# Reading the interface of a minibinder for a MarR family regulator

Our target is a DNA-binding transcriptional regulator of the MarR family, from Streptomycetaceae.

Here is its sequence: MLRRAVNRLSRRMRAERPHDGLPSGRLGVLAHLYRAGPATPGAMAAALHVQPQSLTRTLAALAADGMVVRNRDAADRRQYVVELTERGFAAMARDVRHGDAWLRERMDTELNDTEREVLRLAAALLDRLAADD

And here is our starting design, a minibinder of 90 residues: PSIDEVVDEIEKIVLEFLKEGGMDSEENKRKLKTLMNIVKDAIKSGGSVEEVAGYVKVYIQIAFRRAGVKLDDEKLNKVLERVRKSLRKL

Folding the sequences together gives this model.
């Protein structure tokens, strides 16, 4: 029951996402940098389960758009870390907001105040279940 | 308090922190307005206290890093606790 409900809602939210949003590959990189902070390309490729060449192209595009920057790693000058810019943060947050617009409207029209509060508490529990150890 | 009142309170908290760090330029004040819109939308979409406080945290870290201004982690953590406290009023 819980798994099916989560999967159904997730698929519906994706289907209702505006099609003028960020490509999923770019969003994945920006979201990773948001969660993990500055990261090397190798660490990102491993965490995102993507091929290094695909990540290199995505990073180049994000850098060209001013959404990320590359800095030398202070501990190892032979490698660099990728960091999120304010522009990249705003783009990621805007895309998440647009993706949530359908859900917010559904909750307002389909749920009462008590049901919305129950769902807020449930979201905290789901975050705990999904958290890395 | 209303969502708007909490958002205004958070904006005041962050602005005070920016002023203490010498980061209260007109450009940074405009960027703060952008952050507050993001915060407001996250609250309206059911974002948790930790999710919304996380937006504030990361935005401040980016702003200080991009300006080349050193960010004191202990002072940042104190500001974030004030932000979380404000959010919990909702």
């Amino acid at each position: 029951m819980l798994r099916r409900a989560v999967n159904r809602l997730s698929r519906r939210m994706r289907a209702e996402r505006p099609h003028d949003g960020l490509p999923s590959g770019r969003l994945g990189v920006l979201a990773h940098l948001y969660r993990a902070g500055p990261a090397t390309p190798g660490a990102m490729a491993a965490a995102l389960h993507v091929q290094p060449q695909s990540l290199t192209r995505t990073l180049a595009a994000l850098a060209a758009d001013g959404m990320v920057v590359r800095n030398r790693d202070a501990a190892d000058r032979r490698q660099y870390v990728v960091e999120l810019t304010e522009r990249g943060f705003a783009a990621m947050a805007r895309d998440v907001r647009h993706g949530d617009a359908w859900l917010r409207e559904r909750m307002d029209t389909e749920l009462n105040d008590t049901e919305r509060e129950v769902l807020r508490l449930a979201a905290a529990l789901l975050d705990r279940l999904a958290a890395d150890d | 308090p209303s969502i708007d009142e909490v958002v205004d309170e958070i904006e005041k908290i962050v602005l005070e922190f920016l002023k203490e760090g010498g980061m209260d330029s007109e450009e940074n004040k405009r960027k703060l307005k952008t952050l507050m819109n993001i915060v407001k939308d996250a609250i309206k979409s059911g974002g948790s206290v930790e999710e919304v406080a996380g937006y504030v945290k990361v935005y401040i870290q980016i702003a200080f890093r991009r300006a080349g201004v050193k960010l004191d982690d202990e002072k940042l953590n104190k500001v974030l606790e004030r932000v979380r406290k404000s959010l919990r009023k909702l």

Every structure and binding outcome that follows is a computed prediction; nothing has been measured at the bench.

## The patch around target Phe89 and its charged rim

We begin with the starting design as the reference, and trial 1 makes the change p.Ile62Lys. Set against the reference, this variant is a far weaker predicted binder. Ile62, on the binder's third helix, nestles against target Leu84, Thr85, Glu86 and Phe89. With lysine there, no reliable bound arrangement emerges. Lysine might seem a good partner for that glutamate, but burying its charge beside leucine and phenylalanine probably costs too much.

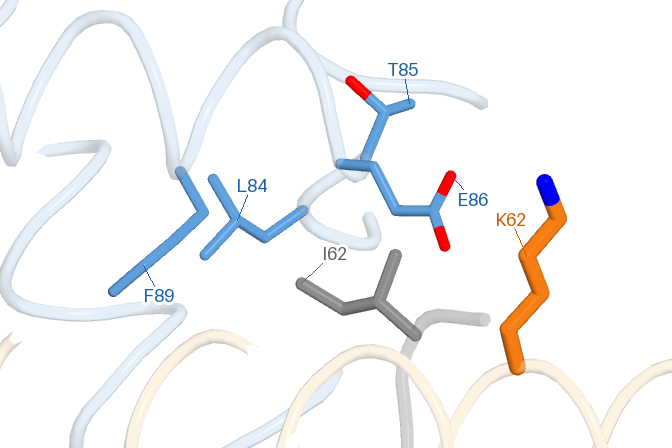
Here is p.Ile62Lys, with the old side chain in gray, the new one in orange, and target Leu84, Thr85, Glu86 and Phe89 in blue. The close-ups each come from a single predicted structure, whose polar contacts are dashed; the text follows the consensus of the predictions, so the two can differ.

In trial 2, p.Asp41Gly with p.Tyr59Phe renders the binder far less potent in the prediction. On the second helix, binder Asp41 forms a salt bridge with target Arg97, while on the third, Tyr59 rests against target Phe89. Glycine removes the charge and tends to loosen a helix; phenylalanine keeps the ring but loses the hydroxyl. I suspect the glycine, though we cannot separate the two.

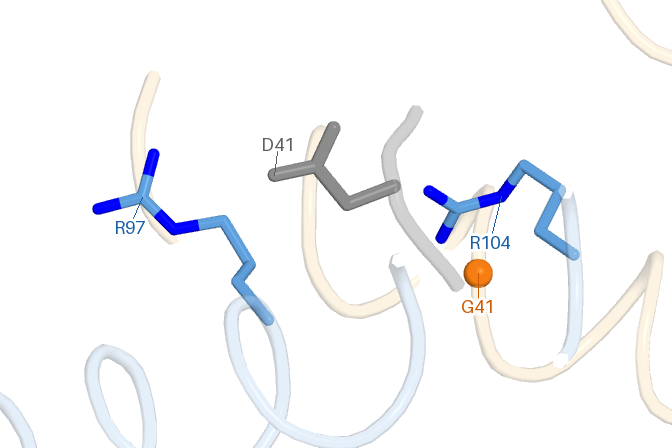
We see p.Asp41Gly beside target Arg97 and Arg104.

If we make p.Glu51Lys, as in trial 3, binding is likely to be much poorer. Binder Glu51, on the third helix, only grazes target Tyr34, yet the variant has no dependable placement. Reversing the charge may upset the local electrostatics, but the contacts do not explain this result.

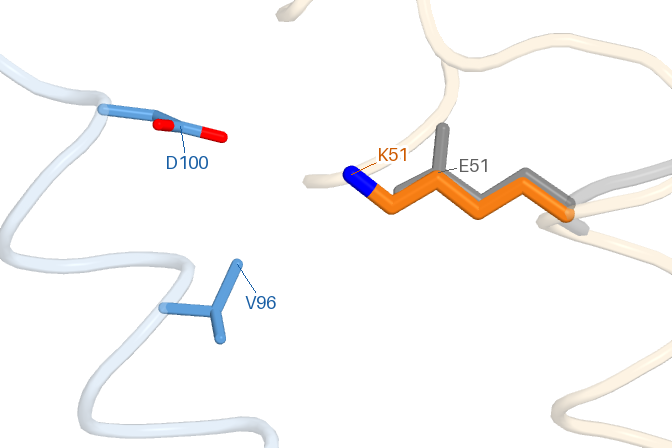
The p.Glu51Lys variant is laid onto the reference pose, near target Val96 and Asp100.

Trial 4 compares p.Arg65His plus p.Arg66Lys with the reference, and its predicted binding is judged far worse. These third-helix arginines make salt bridges, Arg65 to target Glu83 and Arg66 to target Glu86. Histidine is shorter and mostly neutral, while lysine keeps the charge without arginine's broad hydrogen-bonding head. Either could weaken the hold on this acidic edge.

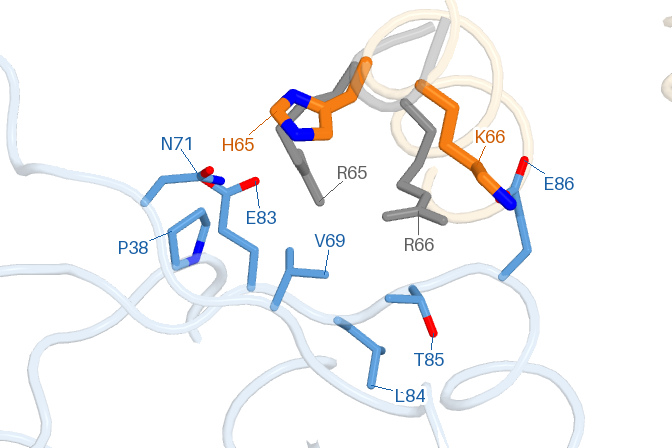
Here p.Arg65His and p.Arg66Lys are overlaid on the reference pose, with target residues including Glu83, Thr85 and Glu86.

According to the structural model, p.Arg66Tyr in trial 5 sharply decreases binding. Now binder Arg66 is changed alone. It lies against target Thr85 and pairs with target Glu86, and a neutral, rigid tyrosine cannot reproduce that salt bridge. Bulk alone appears to be insufficient here.

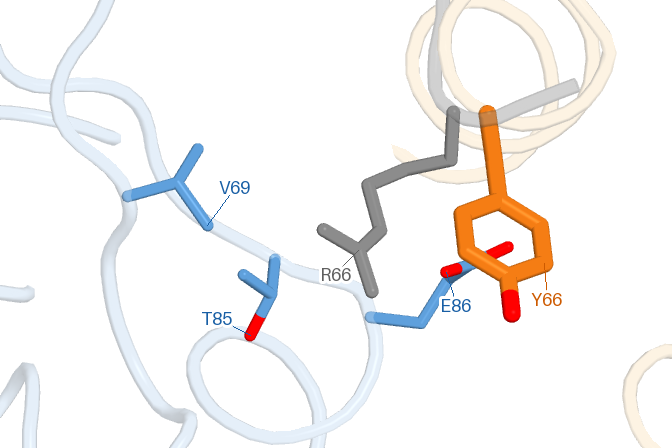
This overlay on the reference pose shows p.Arg66Tyr with target Val69, Thr85 and Glu86.

The trial 6 variant, p.Leu35Phe with p.Glu51Ile, is modelled as a much weaker binder than the reference. Binder Leu35 reaches from the second helix to target Phe89, where a larger ring may not fit. But we also lose binder Glu51 again, and with no trustworthy complex to inspect, either change could be responsible.

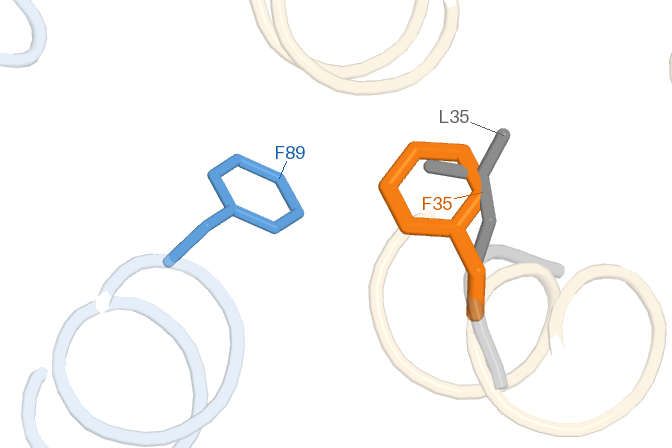
We see p.Leu35Phe superimposed on the reference pose, next to target Phe89.

## The third helix against target Tyr34

Trial 7 combines p.Val52Ile, p.Gly54Pro and p.Tyr55Asp, which render the binder far less potent by prediction. Binder Val52 has no lasting target contact, and Gly54 merely brushes target Tyr34. Binder Tyr55, however, hydrogen-bonds to Tyr34 through a backbone atom and packs against both it and target Phe89. Aspartate puts a charge among those rings, and proline can break the helix, so we have at least two plausible causes.

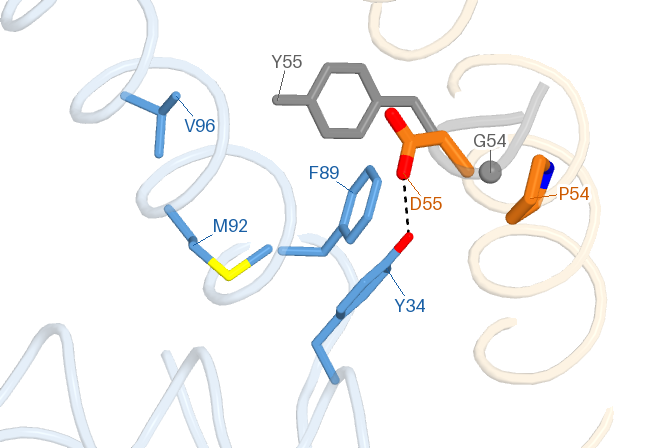
Here are p.Tyr55Asp and p.Gly54Pro, with target Tyr34, Phe89, Met92 and Val96.

If p.Tyr55Gln is made alone, in trial 8, binding is expected to be far poorer. Glutamine is neutral, suits a helix and can hydrogen-bond, yet the binder no longer settles convincingly on the target. I infer that the ring's packing against target Tyr34 and Phe89 matters.

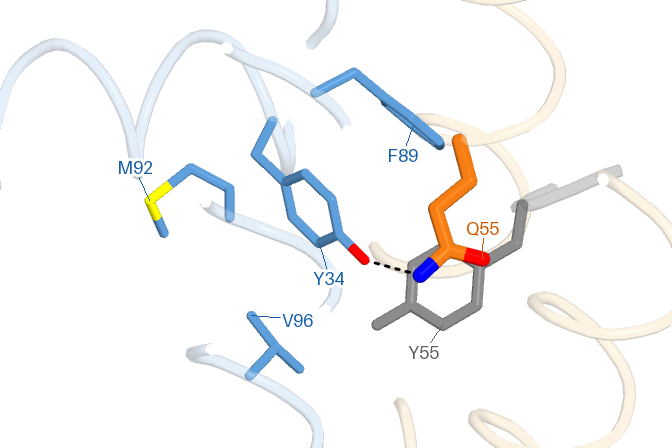
This view shows p.Tyr55Gln among target Tyr34, Phe89, Met92 and Val96.

Trial 9 weighs p.Lys44Gln with p.Tyr55Arg against the reference, and the computed binding comes out far worse. Binder Lys44, on the second helix, holds no steady contact with the target, so suspicion falls on position 55. Arginine is large and has a flat head, but its charge probably suits this largely nonpolar patch poorly.

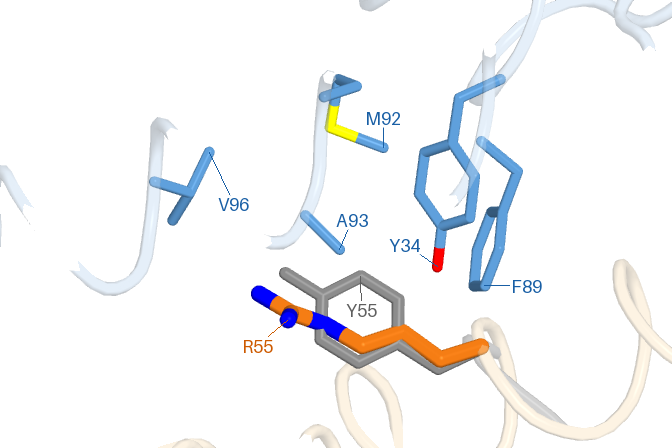
The p.Tyr55Arg change is laid onto the reference pose, with target residues including Tyr34, Phe89 and Ala93.

## The end of the second helix and its loop

The starting design is still our reference in trial 10, where the structural model says that p.Ser45Val with p.Tyr59Val increases binding. Binder Ser45 scarcely reaches target Arg104, whereas valine packs against target Asp100 and Ala101. At binder position 59, valine keeps the contact with target Phe89.

Elsewhere, target Ala93 trades binder Ile38 for Tyr55, binder Ile62 leaves target Phe89, and binder Glu51 comes close to the like charge of target Asp100. The added nonpolar surface at position 45 may outweigh the costs, although neither change is tested alone. Both go forward into the new reference.

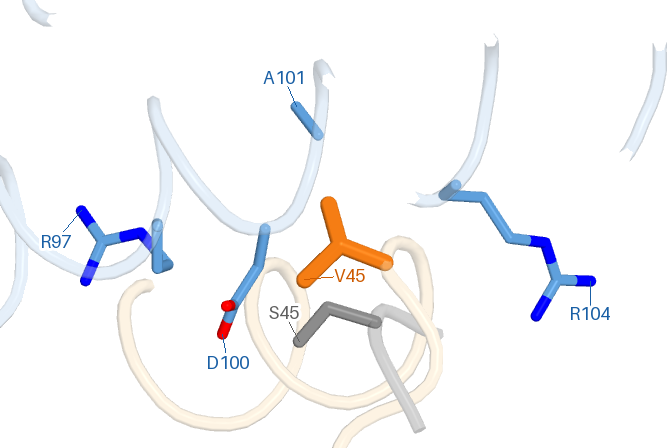
We see p.Ser45Val with target Arg97, Asp100, Ala101 and Arg104.

Set against this reference, the p.Ala42Gln variant of trial 11 is a far weaker predicted binder. Binder Ala42, on the second helix, makes only glancing contact with target Arg97. The glutamine variant cannot be placed with confidence; perhaps the longer side chain crowds the neighbouring salt bridge made by binder Asp41.

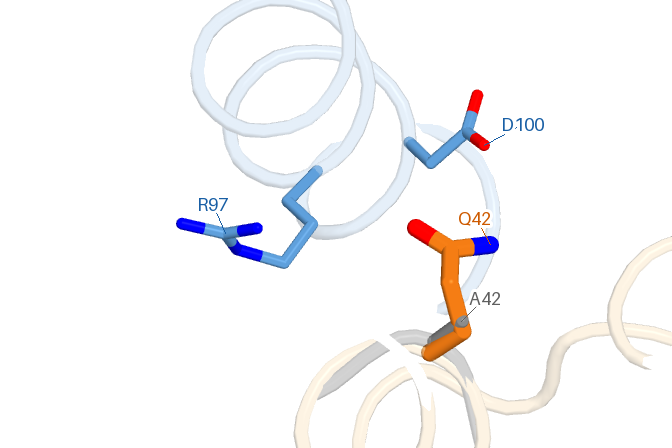
Here is p.Ala42Gln beside target Arg97 and Asp100.

In trial 12, p.Gly47Tyr renders the binder much less potent in the model. Binder Gly47 sits in the loop after the second helix, without a stable target contact, so no lost contact of its own explains this. In these surroundings, the loop may need glycine's flexibility or lack room for a ring.

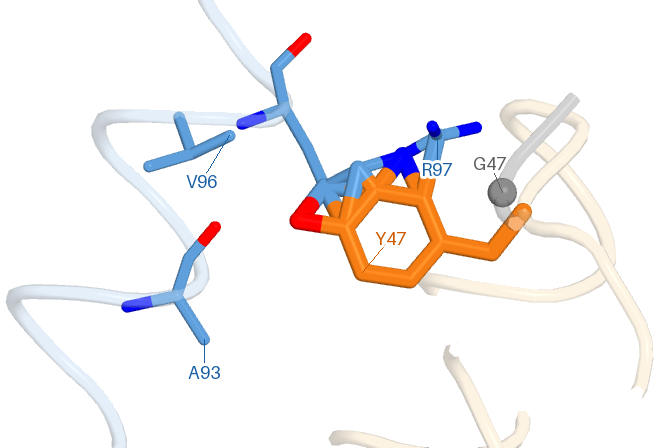
This view shows p.Gly47Tyr with target Ala93, Val96 and Arg97.

If p.Gly47Tyr is joined by p.Val59Tyr, in trial 13, binding is likely to be far poorer than the reference's. Both valine and tyrosine at binder position 59 have contacted target Phe89 before. Restoring the ring is evidently not enough to give the Tyr47 variant a credible complex.

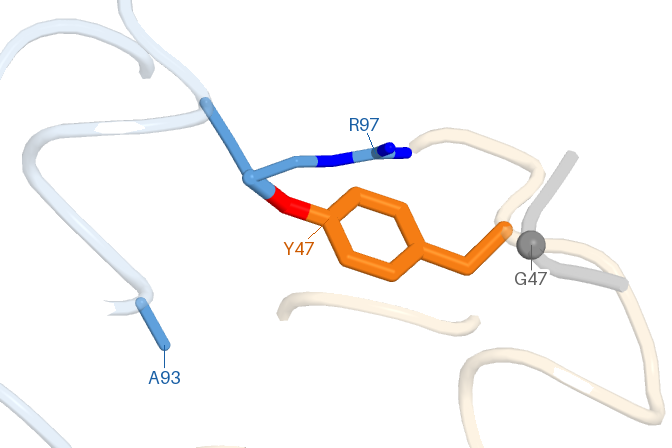
Here p.Gly47Tyr is drawn with target Ala93 and Arg97.

## Across the target face, from Glu86 to Asp100

Trial 14 brings together p.Lys31Leu, p.Asp41His and p.Ile62Val, and predicted binding is judged far worse. In the reference, second-helix Lys31 lies against target Glu86, Asp41 pairs with target Arg97, and Ile62 covers target Leu84 and Thr85. We remove complementary charges and trim a packing side chain all at once, so any of these could contribute.

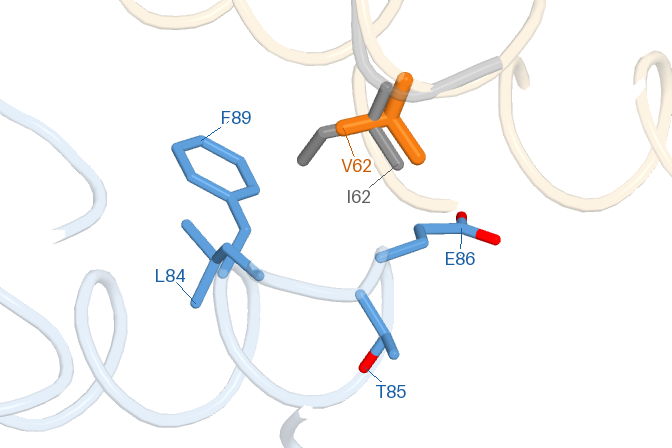
The p.Ile62Val change is overlaid on the reference pose, with target Leu84, Thr85, Glu86 and Phe89.

According to the model, p.Leu35Trp, p.Tyr55Phe and p.Ile62Lys in trial 15 greatly decrease binding. Binder Leu35 now only skims target Phe89, while Tyr55 meets target Tyr34, Phe89 and Ala93. Tryptophan adds bulk, and lysine brings a charge to where Ile62 covers target Leu84. That lysine was damaging alone in trial 1, so we cannot conclude that Tyr55 needs its hydroxyl.

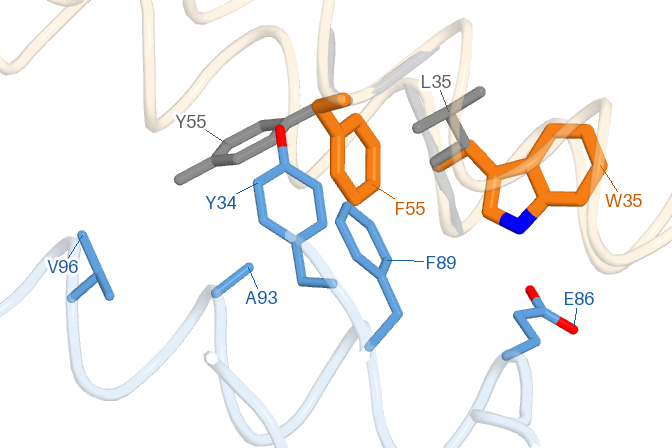
We see p.Tyr55Phe and p.Leu35Trp laid onto the reference pose, with target residues including Tyr34, Glu86 and Phe89.

The trial 16 variant carries p.Ala42Ser, p.Val59Tyr and p.Ala63Met, and against the reference it is a stronger predicted binder. Binder Ser42 stays small and gives up alanine's faint contact with target Arg97. Tyr59 reaches target Glu86 as well as Phe89, and Met63, on the third helix, just touches that glutamate, where alanine had no steady contact.

Meanwhile, binder Val58 and Ile62 gain packing against target Phe89, and binder Arg66 against target Thr85, although Tyr55 loses target Ala93. This suggests a better-seated third helix, with no single change earning the credit. All three enter the reference.

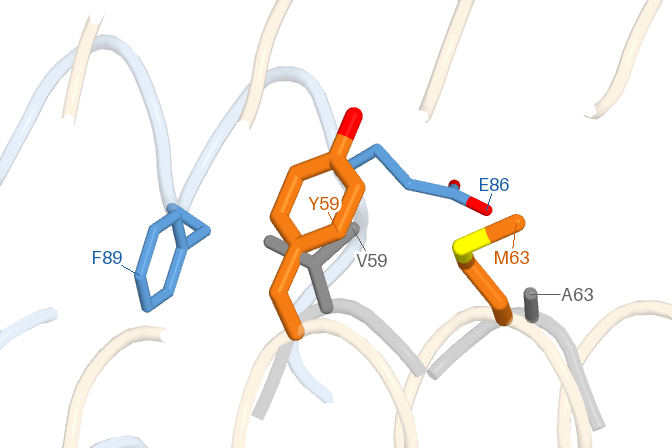
Here are p.Val59Tyr and p.Ala63Met beside target Glu86 and Phe89.

In trial 17, p.Gly47Tyr renders this reference more potent in predicted binding, and we keep it. Where glycine had no steady contact, binder Tyr47 packs against target Asp100 and hydrogen-bonds to it. Binder Val45 gains a backbone hydrogen bond with target Arg104, Tyr55 regains target Ala93, and Met63 settles against target Glu86. Binder Glu51 is no longer close to target Asp100, while Arg65 loses its packing with target Glu83 but retains the salt bridge.

Notice that this variant differs from that of trial 13 only by Ser42 and Met63. One or both apparently allow the tyrosine to fit, perhaps by adjusting how the binder sits.

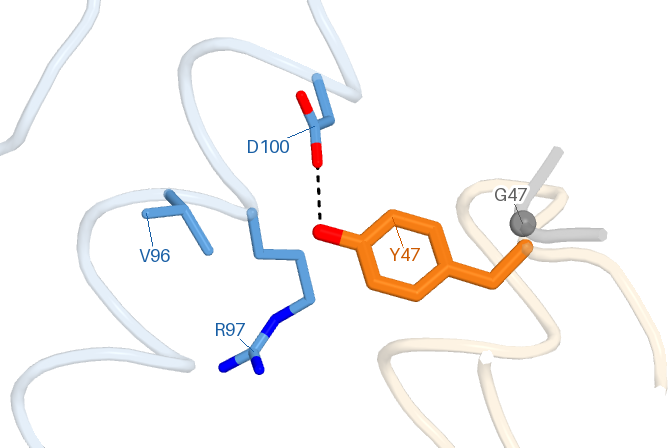
This view shows p.Gly47Tyr with target Val96, Arg97 and Asp100.

## The whole interface

The trial 17 design is our best overall, and its predicted binding ranks far above the start, with a confidently modelled interface. It carries p.Ala42Ser, p.Ser45Val, p.Gly47Tyr and p.Ala63Met.

Here is its sequence: PSIDEVVDEIEKIVLEFLKEGGMDSEENKRKLKTLMNIVKDSIKVGYSVEEVAGYVKVYIQIMFRRAGVKLDDEKLNKVLERVRKSLRKL

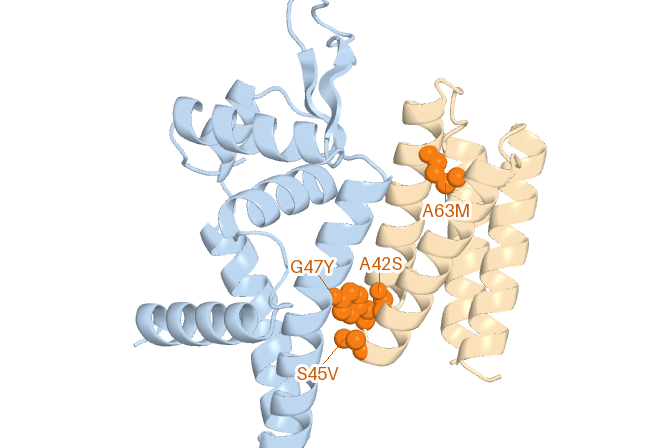
The whole final complex shows the target in pale blue and the binder in pale orange, with side chains that differ from the start as orange spheres.

So what does this target want? The predictions favor a nonpolar centre: binder Tyr55 and Val58 against target Tyr34 and Phe89, with binder Ile38, Tyr59 and Ile62 also gathered around Phe89. At the rim they favor complementary charges, with binder Lys31 and Arg66 facing target Glu86, Arg65 facing target Glu83, and Asp41 facing target Arg97. Toward target Asp100, they favor binder Val45 and Tyr47, the latter only in the design that also has Ser42 and Met63.

They disfavor charged or nonaromatic polar residues at binder position 55, lysine at 51 or 62, glutamine in place of a small residue at 42, and designs that give up the rim's salt bridges. And as position 47 shows us, a side chain's predicted value can depend on the rest of the binder.